The target is a response regulator from Oscillospiraceae, or possibly one domain of it. Its site consists of β-strands, with flanking helices and loops, and the binder is a nanobody.

Target sequence: MMEKILYVEDDLSLIDGLQYTLENSGYSVDNARTVQQALTLFKSNLYHLLLLDVTLPDGSGFDICKF

Starting design: QVQLQESGGGLVQAGGSLRLSCAASGSISSDASMGWYRQAPGKEREFVAGISALGSTDYADSVKGRFTISRDNAKNTVYLQMNSLKPEDTAVYYCAVYDFRVIRGPRPFLLIEFYWGQGTQVTVSS

In silico complex, binder last:
Amino acid sequence: MMEKILYVEDDLSLIDGLQYTLENSGYSVDNARTVQQALTLFKSNLYHLLLLDVTLPDGSGFDICKF
Amino acid sequence: QVQLQESGGGLVQAGGSLRLSCAASGSISSDASMGWYRQAPGKEREFVAGISALGSTDYADSVKGRFTISRDNAKNTVYLQMNSLKPEDTAVYYCAVYDFRVIRGPRPFLLIEFYWGQGTQVTVSS
């Protein structure tokens, strides 16, 4: 079973590098670029790890912790 | 590595009660929060209740006044007492243990580590 990571980051250049490295190490990585996208994915999947940028276009990464 | 063992699910008539338990084993932070989520067929998973290591609780609006979360820190066990059950409470209930920390630096970010139970079915018949 592949461990799932939700990476919440709006900067595309950062996303490509980290996601590539994690996927090559055998993780399943989903990316969300907004708080709203992150909540939708979190509600639909069982993630082992969340990596959240604190500052996002529609709020803060801390807003995701409430759920 | 953290392992979660859920128990207490089953079939119950509307108006009835169930008590769910979830024991965590392995290396967990003393500051970790514990909680319950549920997912009904064809619906998104939703938060049900959570409790911090210090005992602070939070509940979804749909279960306030009917469900009570508690924990035994010595046993690393979280409980969900479910009273006045309704057919719309039917779902698979998932135990979760989670902890977070702020990673400080020029670009601070939040790391949240989740551990999930396998789920226990709760079915409420009318």

All structures and outcomes here came from computational prediction, and none was measured. Numbering is sequential along each chain, not an antibody scheme.

Initially, binder CDR3 residues L110, I112 and F114 paired backbones with target L52, L50 and H48, like an added strand. Binder R107 formed salt bridges with target E9 and D53, while the framework covered target F42, K43 and L46.

## Round 1

The binder edits L110→V/F114→I/Y115→N replaced residues resting on target L52 and F62, F42 and L50, and H48, respectively. The variant ranked lower and could not be placed reliably. Smaller side chains may have covered the site less well.

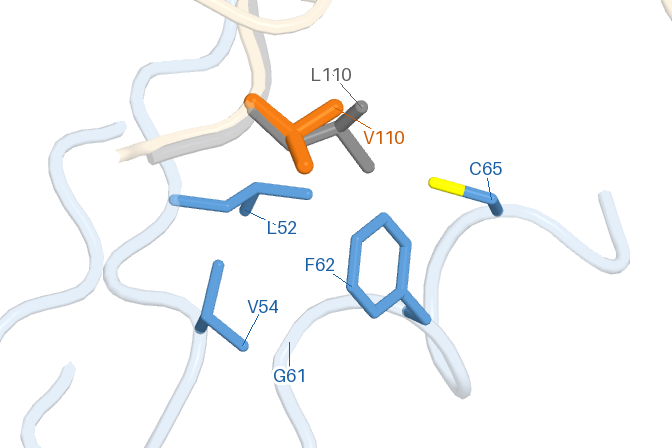
L110→V, with the old side chain gray, the new one orange, and target residues including L52 and F62 blue. Each close-up shows one of several predicted models, with close polar atoms joined by dashes; the text counts only contacts that most of the models share.

## Round 2

P108→G/F109→K/L110→F changed that same leucine and two residues grazing target D53 and V54. Predicted binding was essentially unchanged, so the starting design stayed. Binder K109 formed salt bridges with target E9 and D53, and binder F110 added target V54 and G61. Glycine's flexibility may have offset these gains.

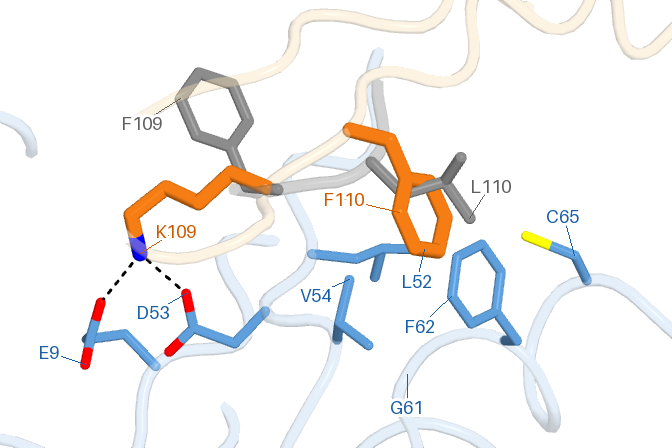
L110→F and F109→K beside target E9, D53 and F62.

## Round 3

F100→E replaced a CDR3 ring that had no consistent target contact. Predicted binding improved, and the edit was carried forward. The glutamate only brushed target F62 and C65, so contacts do not explain the gain.

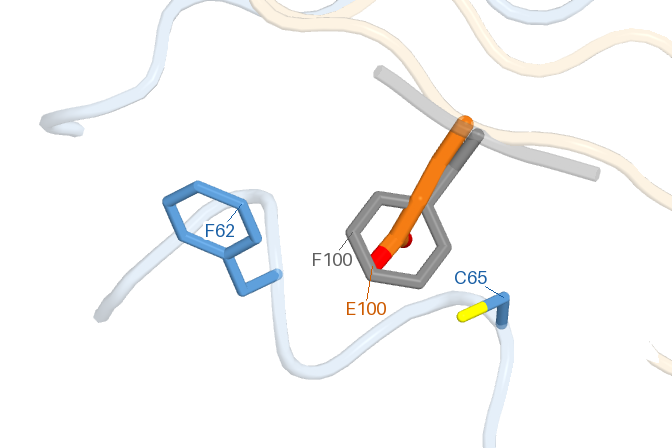
F100→E near target F62 and C65.

## Round 4

I112→N put a polar amide where isoleucine lay against target L50, L52 and C65. The result was expected to be a weaker binder and had no dependable pose. Losing hydrophobic packing was probably costly in this setting.

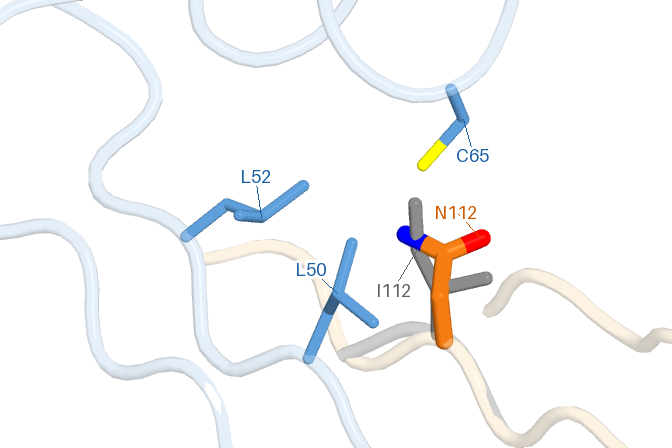
I112→N with target L50, L52 and C65.

## Round 5

Y98→D/F109→L/I112→Y altered the same isoleucine, plus light contacts from Y98 to target C65 and from F109 to target L51, L52 and V54. Predicted binding was greatly reduced, with no reliable placement. Crowding by tyrosine is one possible cause.

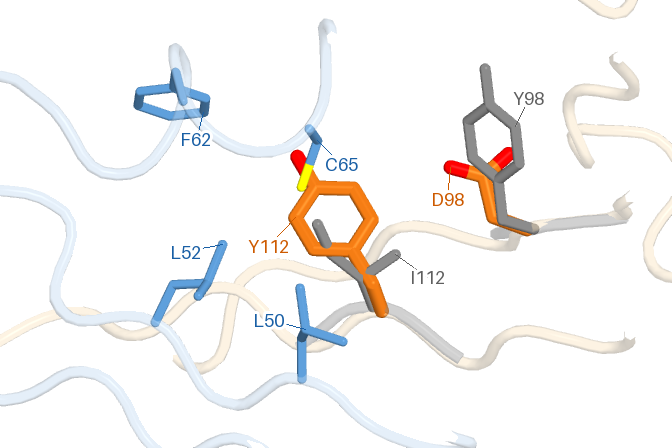
I112→Y and Y98→D near target L50, L52 and C65.

## Round 6

P108→I/F109→V/L111→W/I112→L reshaped the stretch along the target strand, where binder L111 met target L49 and L51. It ranked lower, and its pose was uncertain. All the replacements were hydrophobic, suggesting that shape mattered too.

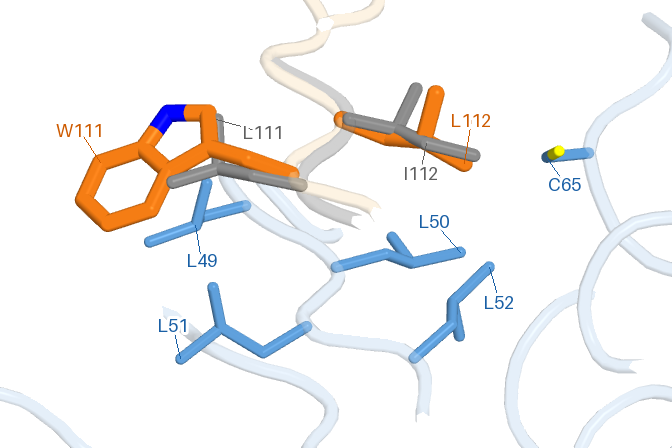
I112→L and L111→W along target L49 to L52.

## Round 7

E100→L/L110→F/L111→F removed the glutamate near target F62 and enlarged the leucines on target L52 and L49. The design ranked far lower, without a trustworthy pose. F110 had appeared in the neutral round 2, so the other edits or the combination may have been responsible.

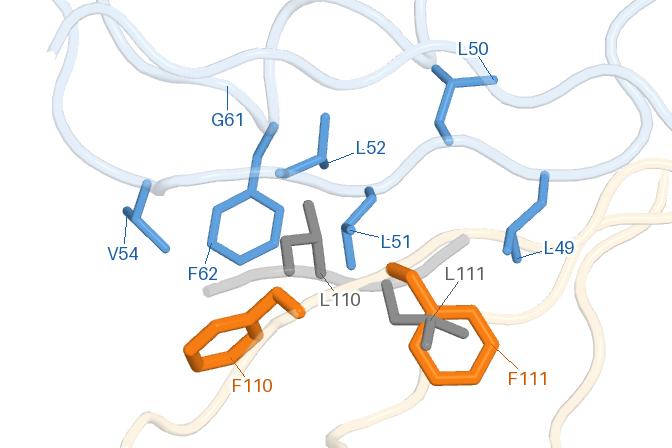
L110→F and L111→F with target L49, L52 and F62.

## Round 8

F109→L/L110→W/I112→M/F114→I included the backbone-paired residues facing target F42, L50 and L52. Predicted binding was reduced. The pairing survived, but binder M112 lost packing against target L50 and L52, and binder I114 lost target C65, suggesting a looser fit.

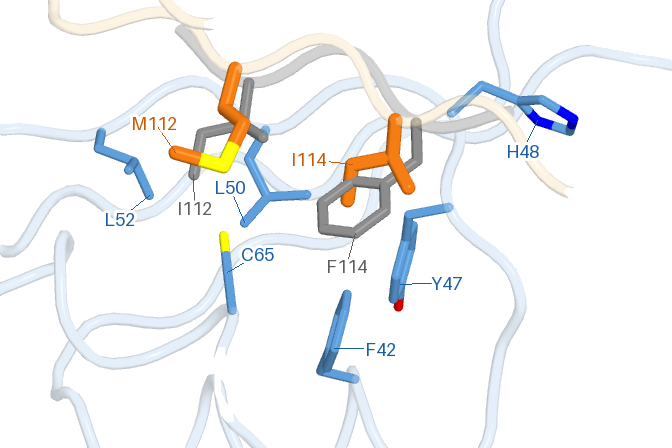
F114→I and I112→M beside target F42, L50 and C65.

## Round 9

D58→R/E100→V/F109→M/F114→V changed three residues with only glancing contacts and the ring seated on target F42, H48, L50 and C65. A much weaker binder was predicted, with no settled pose. Losing that ring plausibly contributed, though it was not tested alone.

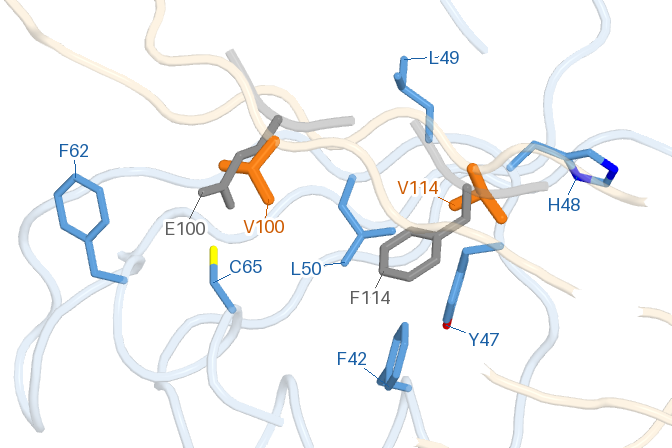
F114→V and E100→V with target F42, L50 and F62.

## Round 10

D58→N/P108→E/F109→K/I112→N replaced a CDR2 residue skimming target K66, two residues grazing target V54, and the isoleucine on target L50, L52 and C65. The variant ranked higher and became the best design so far.

Binder N58 hydrogen-bonded to the backbone of target F67, E108 extended backbone pairing to target V54, and K109 formed salt bridges with target E9 and D53. Binder N112 stayed against target L50 and C65. Since N112 alone had ranked lower, its new partners probably compensated for it.

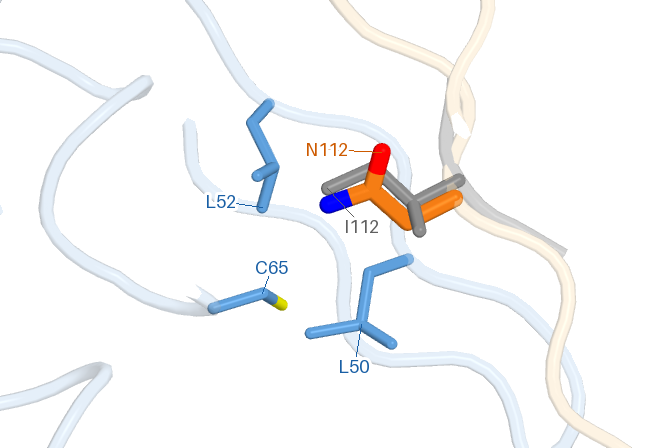
I112→N among target L50, L52 and C65.

## Round 11

K109→N/L111→M/N112→F exchanged the salt-bridging lysine and the residues on target L49 and L50. Predicted binding was sharply reduced. The lysine's bridges vanished, as did the backbone bond from binder E108 to target V54, so that end of the strand may have loosened.

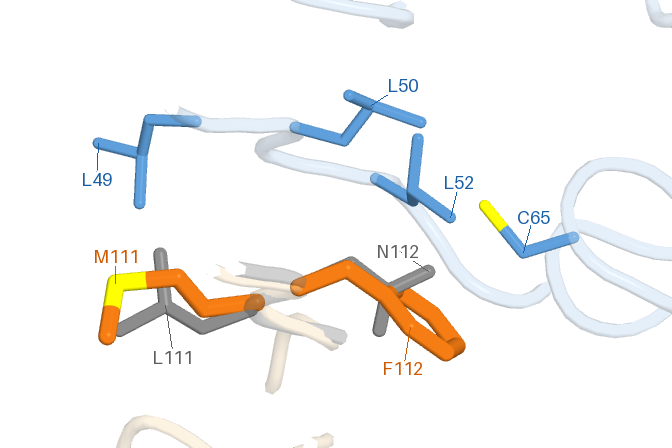
N112→F and L111→M near target L49, L50 and L52.

## Round 12

L111→M alone changed the leucine touching target L49. It ranked lower. Methionine also reached target L51, but binder N112 lost packing against target L50, and binder E113 against target L49. The longer side chain may have disturbed its neighbours.

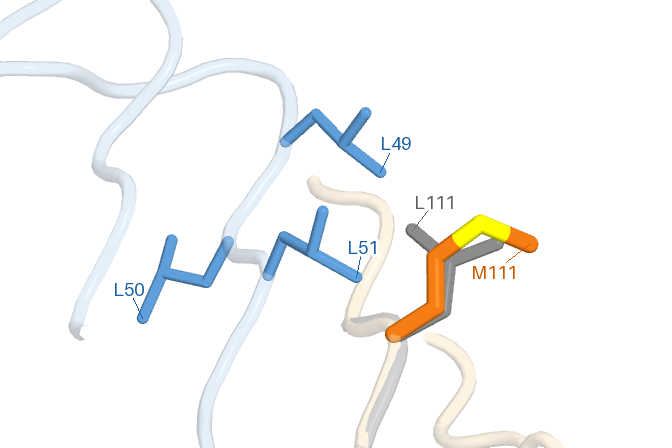
L111→M beside target L49, L50 and L51.

## Round 13

N58→G/L111→N/E113→Q altered contacts with target F67, L49 and H48. The variant was expected to be a far weaker binder and could not be positioned with confidence. Losing the N58 side chain and the nonpolar cover over target L49 could both have mattered.

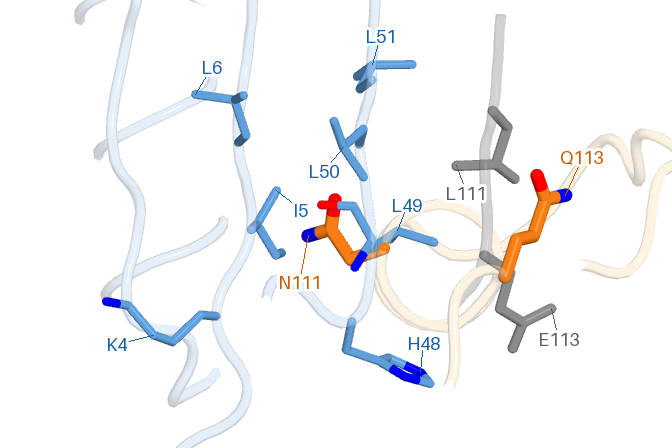
E113→Q and L111→N laid onto the earlier design's pose, near target H48, L49 and L51.

## Round 14

L110→M replaced the leucine nestled among target L52, V54, G61 and F62. It ranked far lower. Methionine kept the backbone bond but lost target V54 and G61, suggesting that leucine's shape fitted this patch better.

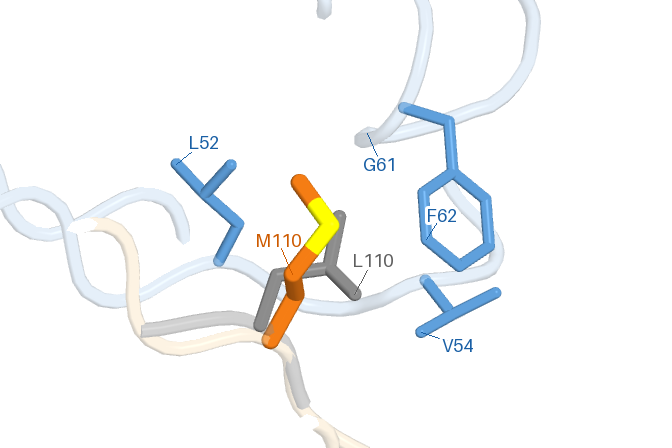
L110→M with target L52, V54, G61 and F62.

## Round 15

N112→D put a charge on the residue lying against target L50 and C65. Predicted binding was greatly reduced, and no credible pose emerged. The side chains are similar in size, so burying a charge in nonpolar surroundings was the likely cost.

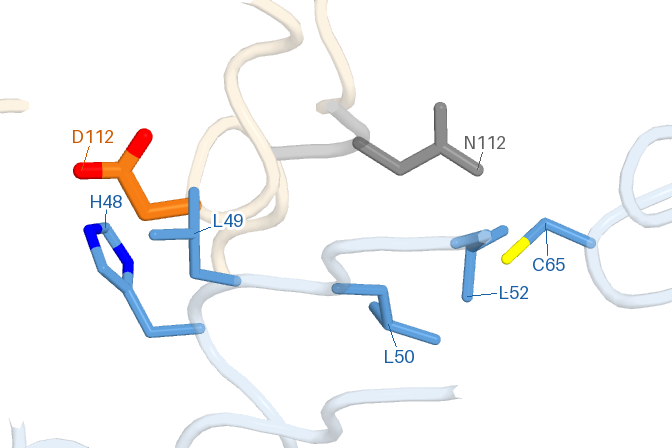
N112→D laid onto the earlier design's pose, beside target L50, L52 and C65.

## Round 16

G35→P/Y98→L/E113→T changed a CDR1 glycine lacking stable contacts, a tyrosine on target F67, and a glutamate on target H48 and L49. Predicted binding improved, and all three edits were kept. Binder P35 now pressed against target F67, while L98 and T113 made only light contact. Proline's packing or rigidity may have helped, but no variant isolated it.

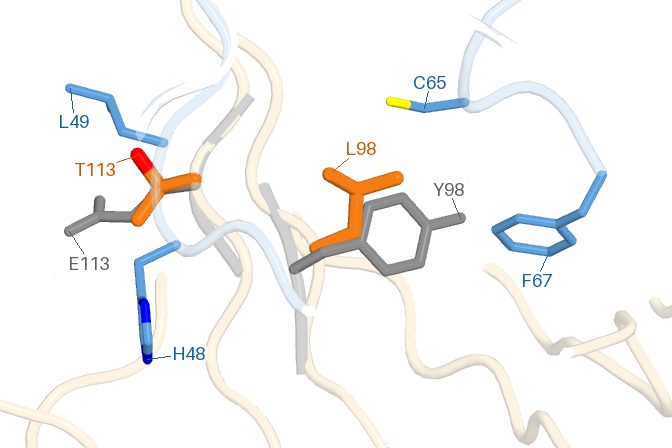
E113→T and Y98→L with target H48, L49, C65 and F67.

## Round 17

E100→Y/L111→V/N112→W replaced residues brushing target F62 and resting on target L49 and L50. The design ranked far lower. Binder W112 spread across target L50, L52, F62 and C65, but binder N58 lost its hydrogen bond to target F67. The added bulk may have shifted the binder.

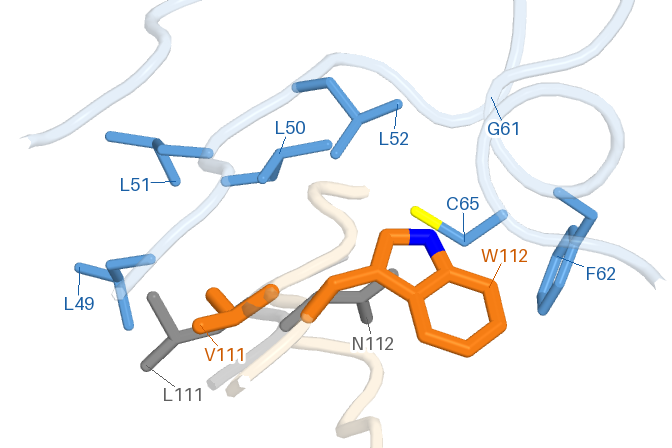
N112→W and L111→V near target L49, L50, L52 and F62.

## Round 18

N58→E/L98→P/L110→I/T113→I changed the asparagine bonded to target F67, the leucine on target L52, V54 and F62, and two peripheral residues. A much weaker binder was predicted. Binder I110 kept the leucine's contacts, but E58 lacked the hydrogen bond and S33 left target F67. A poorer hold on that loop may have contributed.

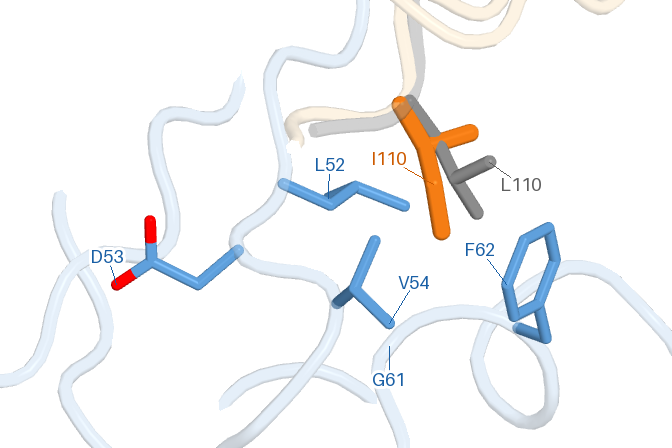
L110→I beside target L52, V54 and F62.

## What the predictions favor

The best design overall came from round 16 and ranked far higher than the start, with moderate confidence in its predicted interface. It carried G35→P/D58→N/Y98→L/F100→E/P108→E/F109→K/I112→N/E113→T.

Final design: QVQLQESGGGLVQAGGSLRLSCAASGSISSDASMPWYRQAPGKEREFVAGISALGSTNYADSVKGRFTISRDNAKNTVYLQMNSLKPEDTAVYYCAVLDERVIRGPREKLLNTFYWGQGTQVTVSS

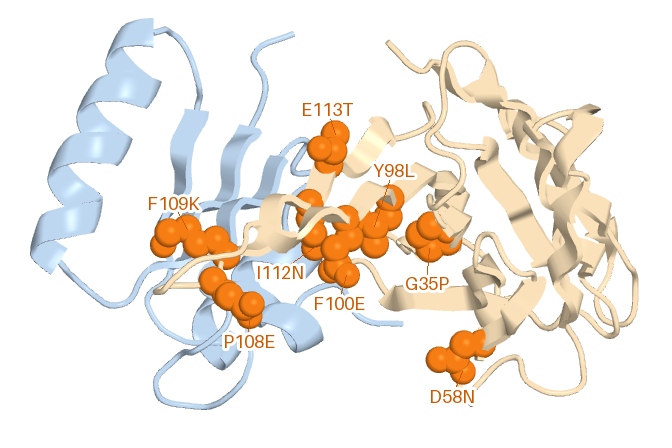
The final complex, with the target pale blue, the binder pale orange, and side chains that differ from the start as orange spheres.

The predictions favored a CDR3 strand pairing binder positions 108, 110, 112 and 114 with target V54, L52, L50 and H48. Leucine beat methionine at binder 110 and 111, and every combination replacing binder F114 ranked lower. Position 112 accepted isoleucine, or asparagine alongside supporting edits.

Around this core, the favored binder had lysine at 109 facing target E9 and D53, and asparagine at 58 and proline at 35 against target F67, although each arrived with other edits. Glutamate at 100 helped alone, for unclear reasons. The unedited framework residues Y37, R45 and W116 held the region around target F42 and L46.

The predictions argued against aspartate at 112 and, less directly, against aromatic residues at 111 or 112 and losing the hydrogen bond from 58. Extra hydrophobic contact did not reliably improve predicted binding.